# Editing a nanobody against a bacterial DUF192 protein

Our target was a bacterial DUF192 domain-containing protein, possibly a single domain of it. Its site combined strands with loops, offering aromatic rings, charged side chains and backbone open to hydrogen bonding.

Target sequence: MLFIYPQEQNLSFWMKNTKIPLSIAFINSEEIITQIDSMTPYSLMSHTSKEKVKYALEMEQGWFSKNGIEVGNKVDLSPEIRSLKTE

Starting nanobody: EVQLVESGGGLVRAGGSLRLSCAASLRYYTFSDYVFGWFRQDPGKEREFVAAIDWSDGDTSYPDSVKGRFTISKDNARNAVYLQMNNLKPEDTAVYYCAVNRGGRLTANDYDYWGQGTQVTVSS

Here is the predicted structure of the unmutated complex.
């Protein structure tokens, strides 16, 4: 799932009420991944971005590794998703 | 209508303790639908997540910067949320805000209602 925020800021997430293992990528306004965290089901641990970022992308745990995606990579976020933020 | 009023801020020496209070009034709303949060802000910076409590079950979350030193709690009878801050450090100096959110996220922009803030100053 993709979360879009109006400006760069520190983002914080937890896994309360989430039953499947996820990973979260924190992504800056230049679409560069600055951090990837693994998140345990039902955990109350706060996953906070260390840098100010604009996007968070949640995927099943292991998805980033399987696709060769790591910190420092540029990602192509959908143009349709970017155009929705102006509404 | 939602109203949040913080109190309990002040000046304290490093290593000291303070307890902040947030009195809440949620006209036409059920408290159990909300996650309550504490945030703090230095002048010219964004608000930093400090603590959250889910009113429905008392589950809490903290960032590493305060874990083990700060404790969030609630009092159903008084419609209040508290932040107990122990072993305070000069870097804890900030305006502290209480906020509420109906969603399951902890980021400041996900909080719909905010108090006016209370100043905490930690001197070395």
């Amino acid at each position: 799932m993709l979360f879009i925020y109006p400006q760069e800021q520190n983002l914080s997430f937890w896994m309360k009420n989430t039953k499947i293992p996820l990973s979260i990528a924190f992504i800056n306004s230049e679409e560069i991944i600055t951090q990837i965290d693994s998140m345990t089901p039902y955990s109350l641990m706060s996953h906070t971005s260390k840098e100010k970022v604009k996007y968070a992308l949640e995927m099943e745990q292991g998805w980033f590794s399987k696709n060769g995606i790591e910190v420092g990579n540029k990602v192509d976020l959908s143009p349709e998703i970017r155009s929705l933020k102006t509404e | 209508e939602v109203q949040l009023v913080e109190s309990g801020g002040g000046l304290v020496r490093a290593g000291g303790s303070l307890r902040l209070s947030c009195a809440a009034s949620l006209r036409y709303y059920t408290f159990s639908d909300y996650v309550f949060g504490w945030f703090r802000q230095d002048p010219g910076k964004e608000r930093e997540f400090v603590a959250a409590i889910d009113w429905s079950d008392g589950d809490t979350s903290y960032p590493d910067s305060v874990k083990g030193r700060f404790t969030i709690s609630k009092d159903n009878a008084r419609n209040a949320v508290y932040l107990q801050m122990n072993n305070l450090k000069p870097e804890d100096t900030a305006v502290y805000y209480c906020a509420v959110n109906r969603g399951g996220r902890l980021t400041a922009n996900d909080y719909d209602y905010w108090g006016q803030g209370t100043q905490v100053t930690v001197s070395s």

Every structure and binding effect here was inferred by computation, not observed. Numbering runs sequentially along each chain, without an antibody scheme. Each variant was made from, and compared with, the best design so far, called the current lead. Edited positions belong to the nanobody, and the residues they touched belong to the target.

## 1. Positions 54 and 107

We began with D to S at position 54, in CDR2, and T to A at position 107, in CDR3. D54 had formed a salt bridge with the target's K16, while T107 packed against Y5 and L11 and hydrogen-bonded to the S12 backbone.

The pair was predicted to be damaging. No reliable pose emerged, and losing either the charge or the threonine's contacts could have been responsible.

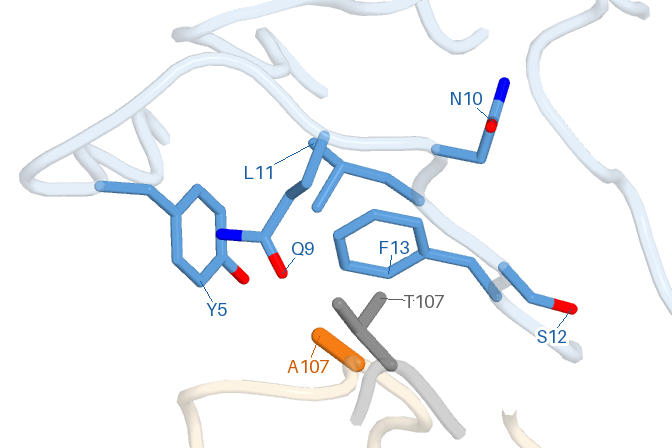
T to A at position 107 beside the target's Y5, L11 and S12, with the old side chain gray, the new one orange and target residues blue. Only one of the repeated predictions is pictured each time, with dashes for its possible hydrogen bonds; the discussion ignores those that don't recur across predictions.

## 2. Positions 35, 106, 107 and 108

This variant combined V to I at position 35, in CDR1, with L to K at 106, T to S at 107 and A to L at 108, in CDR3. V35 had grazed the target's W14, L106 lay against S12 and W14, T107 touched Y5, L11 and S12, and A108 had no stable partner.

It was predicted to bind better and became the current lead. I35 packed on W14. K106 formed a salt bridge with the target's E58 and paired backbones with W14, while S107 hydrogen-bonded to Y5 and rested on F13. L108 took over the backbone pairing with S12 and covered S12, F13 and W14.

CDR3 had apparently shifted along the target, and the nanobody's R105 traded packing on F3 and F13 for a backbone bond to W14. Matching lysine to an acid and leucine to aromatic rings made chemical sense, but no edit could take sole credit.

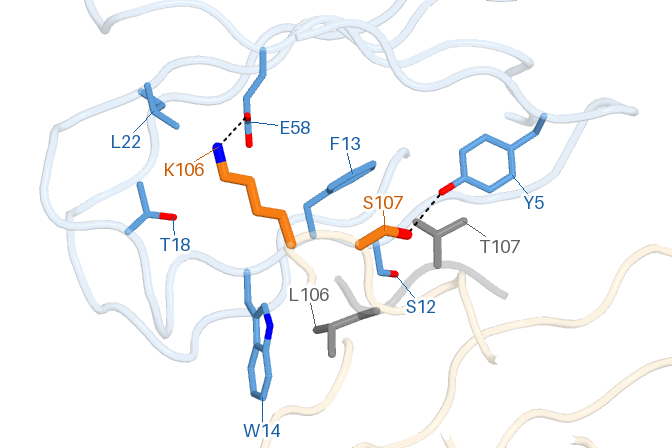
L to K at position 106 and T to S at 107 near the target's Y5, F13, W14 and E58, with the old binder laid onto the new pose.

## 3. Position 108

Next came L to V at position 108, where leucine had covered the target's S12, F13 and W14.

This was expected to reduce affinity sharply, and the model found no convincing pose. Valine, shorter and branched next to the backbone, probably could not reproduce leucine's fit.

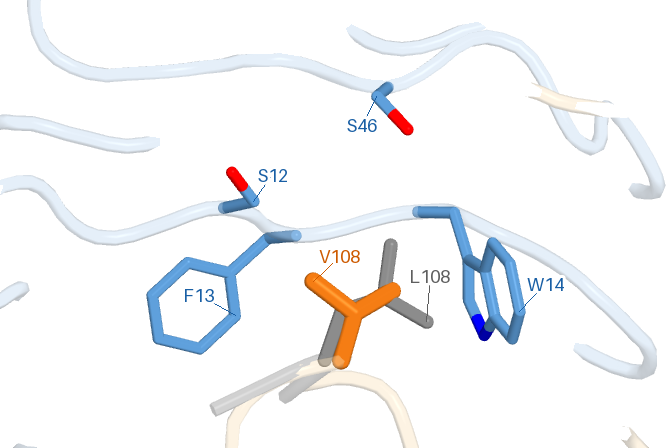
L to V at position 108 beside the target's S12, F13 and W14.

## 4. Position 108

L to F at position 108 put a ring in place of the same leucine, against the target's S12, F13 and W14.

The variant was predicted to bind far worse, with no dependable placement. Hydrophobicity alone was evidently insufficient, suggesting that shape mattered.

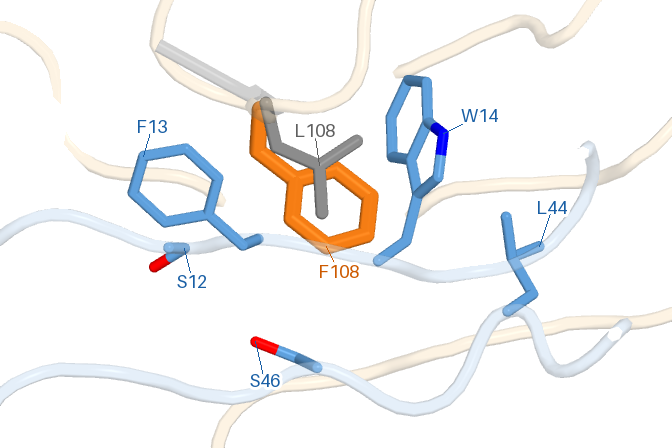
L to F at position 108 among the target's S12, F13, W14 and L44.

## 5. Positions 106 and 110

We then had K to L at position 106 and D to P at 110. K106 had paired with the target's E58, and D110 had hydrogen-bonded to Y5.

Together they were expected to hurt badly, and the pose became uncertain. Neither replacement could keep those polar interactions, and proline may also have constrained the loop.

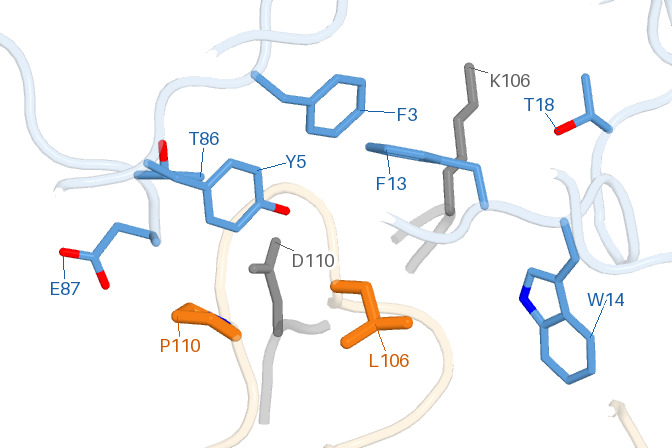
K to L at position 106 and D to P at 110 near the target's F3, Y5 and W14, with the variant laid onto the earlier pose.

## 6. Positions 54 and 59

In CDR2 came D to Y at position 54 and D to V at 59. Both aspartates had formed salt bridges with the target's K16, and D59 also touched L44.

The prediction was strongly damaging, without a trustworthy complex. Stripping negative charge from around that lysine was a likely cause.

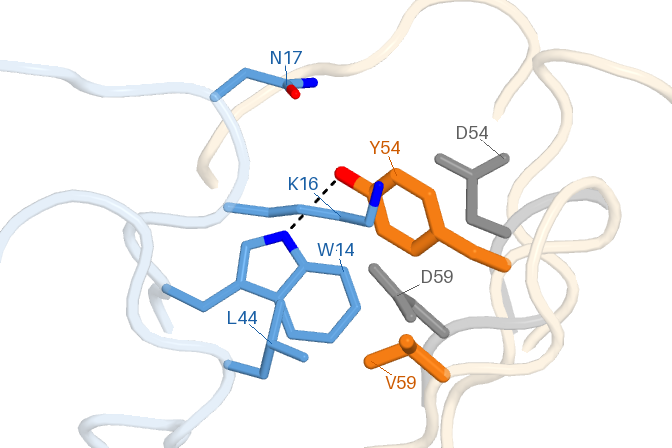
D to Y at position 54 and D to V at 59 around the target's K16 and L44.

## 7. Positions 59 and 105

D to R at position 59 accompanied R to K at 105. D59 had paired with the target's K16, while R105 bonded to W14 through its backbone.

Predicted affinity fell steeply, and no pose was convincing. Placing a positive charge beside K16 seemed the likelier culprit, though the edits were not separated.

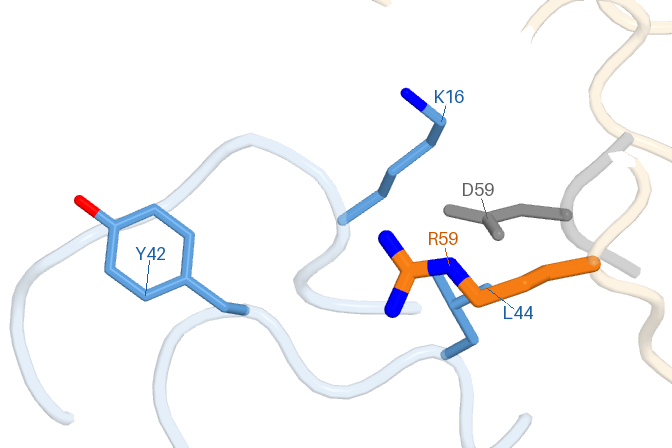
D to R at position 59 near the target's K16, Y42 and L44.

## 8. Position 103

G to S at position 103 changed a CDR3 residue with no lasting target contact.

The edit was predicted to be advantageous, and this variant became the current lead. S103 itself stayed clear of the target, but the nanobody's K106 gained hydrogen bonds to the target's T18 and W14 backbone. Serine, less flexible than glycine, may have steadied the loop.

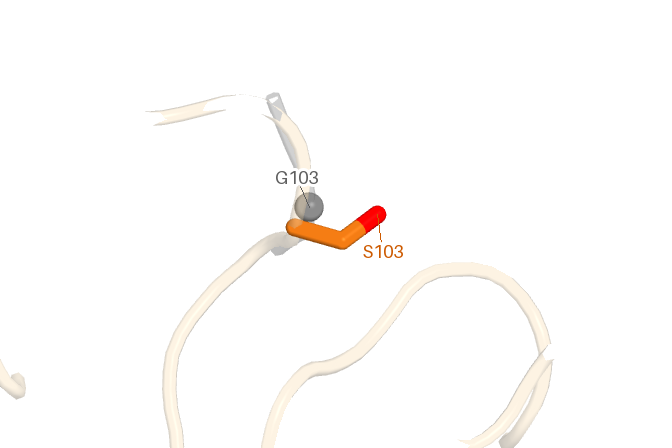
G to S at position 103, with no target residue close enough to draw.

## 9. Positions 60, 104, 108 and 110

Here we had T to L at position 60, G to H at 104, L to F at 108 and D to V at 110. T60 had brushed the target's W14 and L44, and G104 had brushed N17. L108 covered S12, F13 and W14, and D110 bonded to Y5.

The combination was expected to reduce affinity greatly and gave no reliable pose. Phenylalanine at 108 had already been damaging alone, so we learned little about the others.

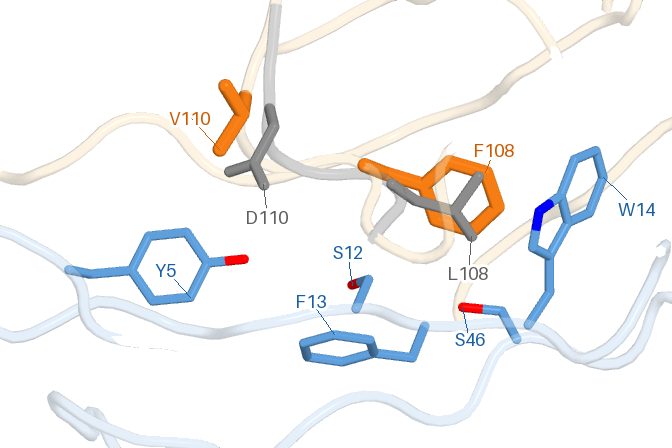
L to F at position 108 and D to V at 110 near the target's Y5, S12, F13 and W14.

## 10. Position 106

K to Y at position 106 replaced a lysine that packed on the target's F3, bonded to W14 and T18, and formed the salt bridge with E58.

This variant was predicted to bind much worse. Y106 packed on M1 and F3 and kept the backbone pairing with W14, but the salt bridge and the other hydrogen bonds disappeared. Aromatic packing apparently could not replace the charged amine.

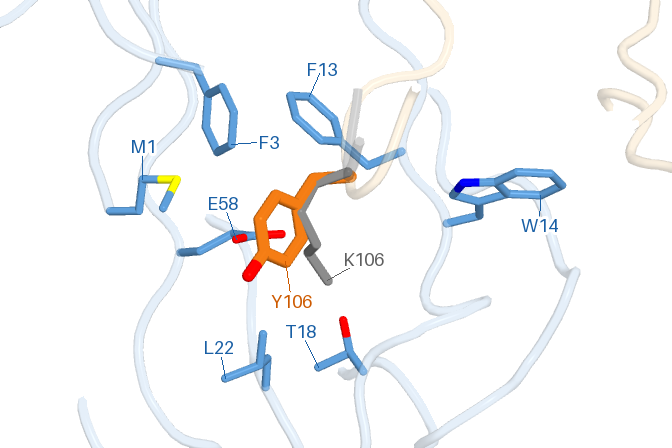
K to Y at position 106 among the target's M1, F3, W14, T18 and E58.

## 11. Positions 35, 101, 106 and 108

The edits were I to V at position 35, N to T at 101, K to L at 106 and L to G at 108. I35 and L108 had packed on the target's W14, K106 reached E58, and CDR3's N101 had no regular contact.

They were predicted to be severely damaging, leaving the placement unresolved. Charge pairing and hydrophobic cover were probably lost together.

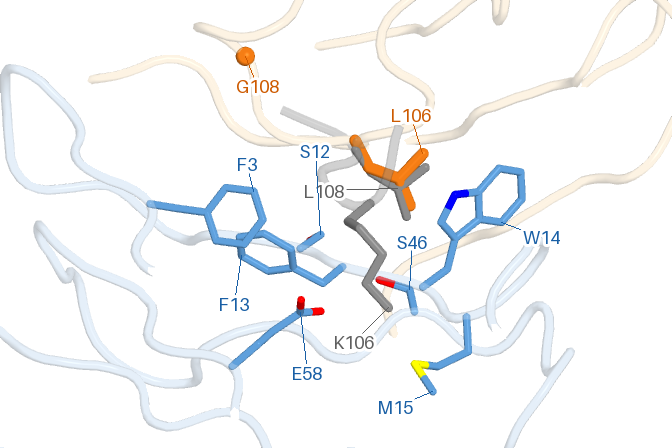
K to L at position 106 and L to G at 108 near the target's F13, W14 and E58, with the variant laid onto the earlier pose.

## 12. Position 108

L to N at position 108 exchanged the leucine on the target's S12, F13 and W14 for a similarly sized polar residue.

It was expected to hurt greatly, and no credible pose remained. Taken with valine and phenylalanine, this suggested that the spot needed both leucine's shape and its nonpolar surface.

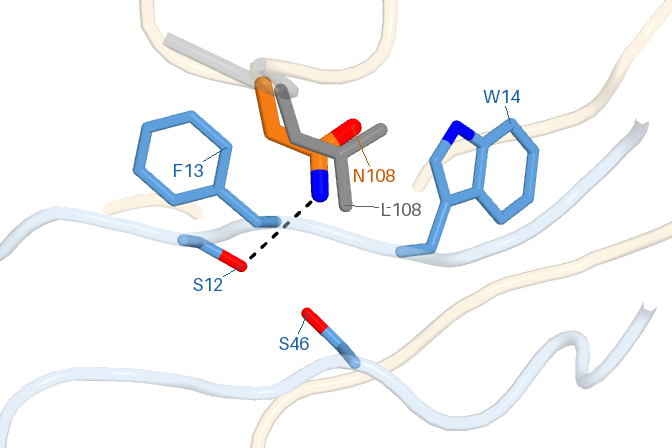
L to N at position 108 beside the target's S12, F13 and W14.

## 13. Positions 30, 103, 104 and 107

This variant carried T to D at position 30, in CDR1, with S to D at 103, G to Y at 104 and S to P at 107. T30 and S103 had no steady partners, G104 grazed the target's N17, and S107 touched Y5 and F13.

Binding was predicted to be far worse, with no clear pose. Proline lacked serine's hydroxyl and may have distorted CDR3, but any of the edits could have contributed.

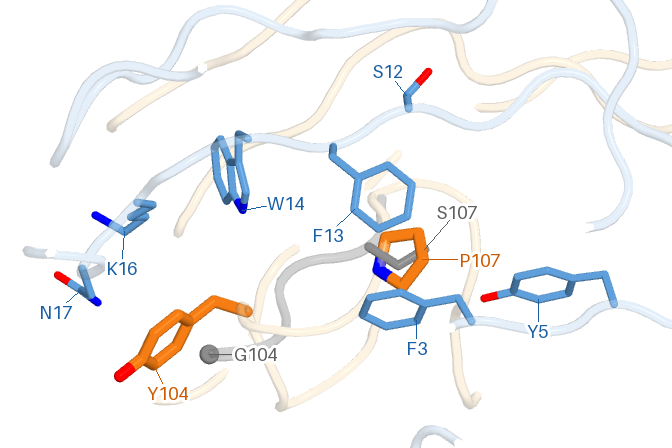
G to Y at position 104 and S to P at 107 near the target's Y5, F13 and N17.

## 14. Position 105

R to Y at position 105 altered a residue that held the target's W14 only through its backbone.

The edit was expected to reduce affinity. That backbone bond survived, but neighboring K106 lost its hydrogen bonds to T18 and the W14 backbone, packing on T18 instead. The effect therefore looked indirect.

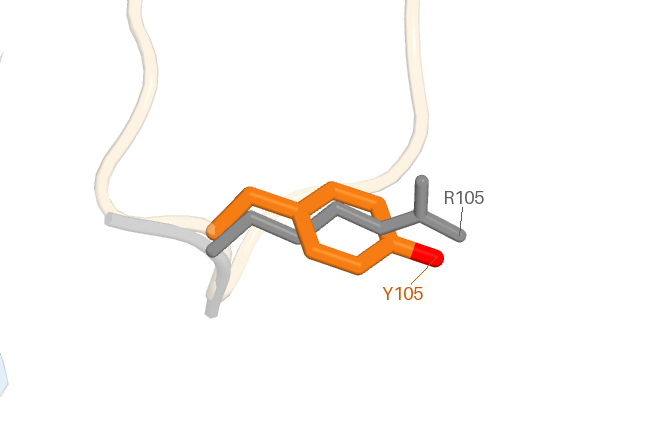
R to Y at position 105, with no target residue near enough to show.

## 15. Positions 106 and 108

K to L at position 106 came with L to V at 108. The old residues had engaged the target's E58 and its S12 to W14 stretch, respectively.

The predicted damage was large, and the complex could not be placed reliably. Leucine had occupied 106 in the starting design, but probably suited the shifted loop less well. Valine at 108 could also have explained the result alone.

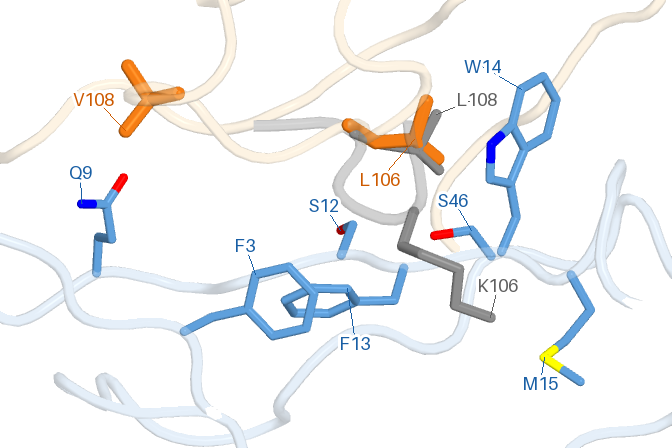
K to L at position 106 and L to V at 108 near the target's F3, F13 and W14, with the variant laid onto the earlier pose.

## 16. Positions 59, 61, 106 and 107

D to Y at position 59 and S to T at 61 joined K to Y at 106 and S to G at 107. D59 had paired with the target's K16, and S61 packed on W14 and bonded to the L44 and S46 backbone. K106 reached E58, and S107 bonded to Y5.

This set was expected to hurt severely and yielded no dependable pose. It removed charges from both loops, and tyrosine at 106 had already been costly alone.

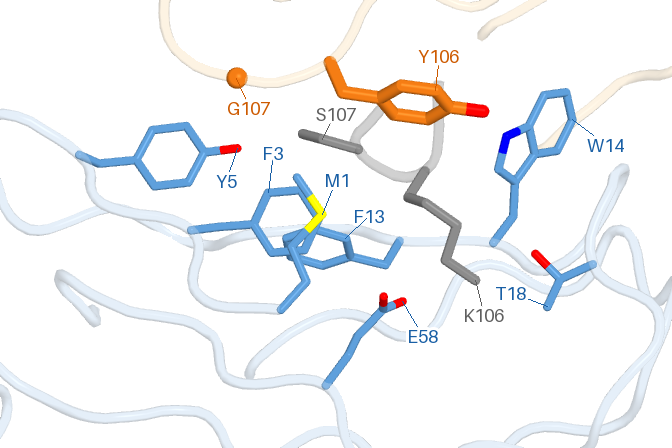
K to Y at position 106 and S to G at 107 near the target's F3, Y5 and E58, with the variant laid onto the earlier pose.

## 17. Positions 30 and 60

We next had T to S at both positions 30 and 60. T30 had no persistent contact, and T60 only skimmed the target's W14 and L44.

The pair was expected to enhance affinity, and the variant became the current lead. The contacts were unchanged and did not explain the gain.

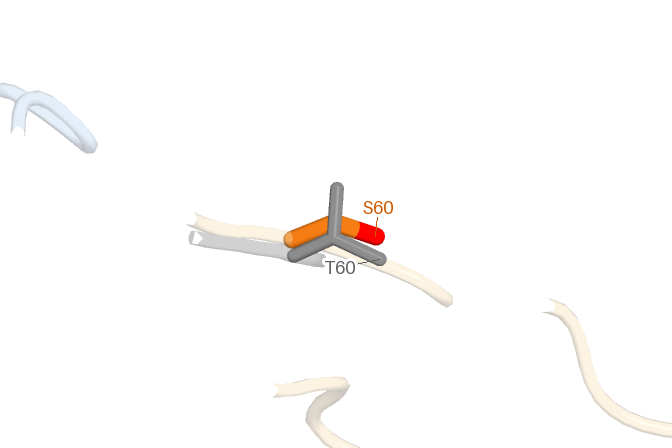
T to S at position 60, with no target residue close enough to draw.

## 18. Position 28

Y to T at position 28 changed a CDR1 residue without a stable target partner.

It was predicted to be tolerated, with essentially no change, and was not carried forward. T28 likewise made no steady contact, which probably explained the indifference.

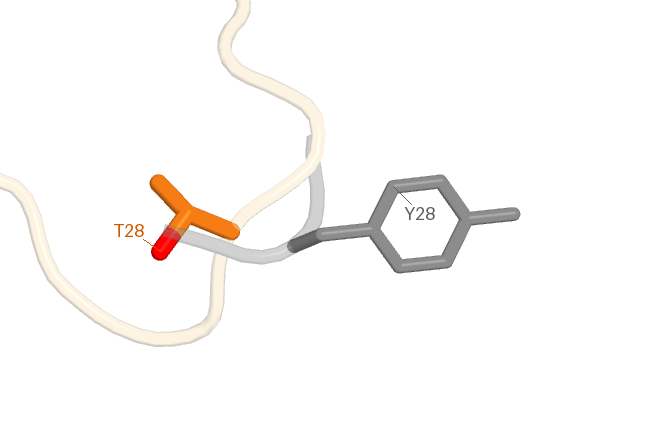
Y to T at position 28, with no target residue near enough to show.

## 19. Positions 101 and 111

N to Q at position 101 came with Y to M at 111. Neither CDR3 residue had consistently touched the target.

The variant was predicted to bind better and became the current lead. Neither new side chain made steady contact. The nanobody's framework E46 gained packing on the target's Q7, while K106 lost its bond to T18 and L108 its packing on F13. These shifts did not clearly account for the improvement.

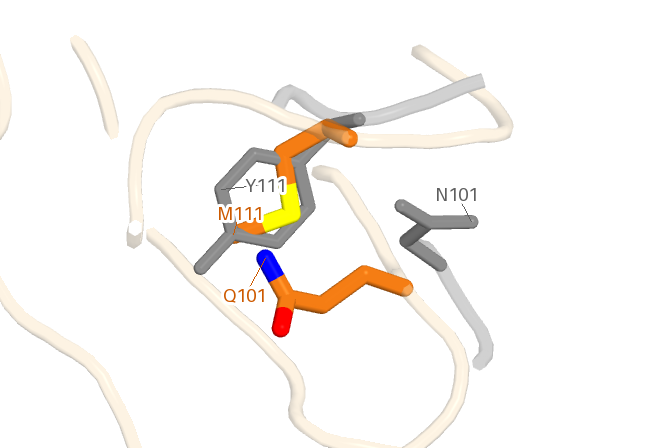
N to Q at position 101 and Y to M at 111, with no target residue close enough to draw.

## What this target wanted

The design from variant 19 was the overall best, with a confidently modelled interface and far better predicted binding than the start. It carried S30, I35, S60, Q101, S103, K106, S107, L108 and M111.

Final nanobody: EVQLVESGGGLVRAGGSLRLSCAASLRYYSFSDYIFGWFRQDPGKEREFVAAIDWSDGDSSYPDSVKGRFTISKDNARNAVYLQMNNLKPEDTAVYYCAVQRSGRKSLNDMDYWGQGTQVTVSS

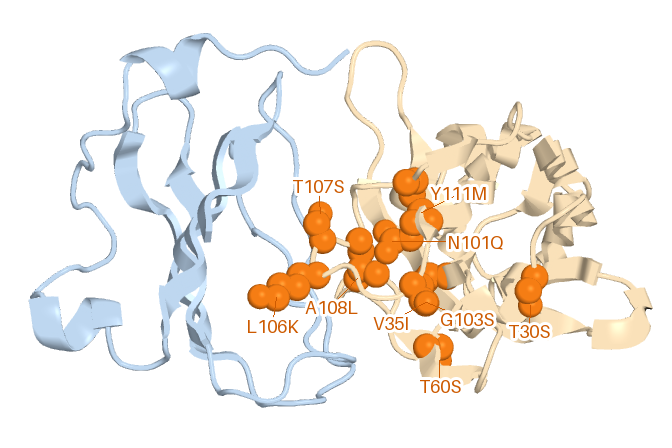
The final complex, with the target pale blue, the nanobody pale orange and side chains that differ from the start as orange spheres.

The predictions favored a CDR3 that paired backbones with the target's S12 and W14. In that pose, they favored lysine at 106 against the target's E58, and leucine at 108 over S12 and W14. The nanobody's S107 and D110 supplied hydrogen bonds to the target's Y5, while its I35 and S61 packed on W14. In CDR2, aspartates at 54, 57 and 59 surrounded the target's K16. Support for keeping these other residues came from contacts and combined edits, without individual tests.

The predictions disfavored tyrosine at 105 or 106, and valine, phenylalanine or asparagine at 108. Variants that removed acids near the target's K16 or put proline in CDR3 also fared poorly. Once the main contacts were in place, the predicted gains came from modest edits at their margins, such as serine at 103.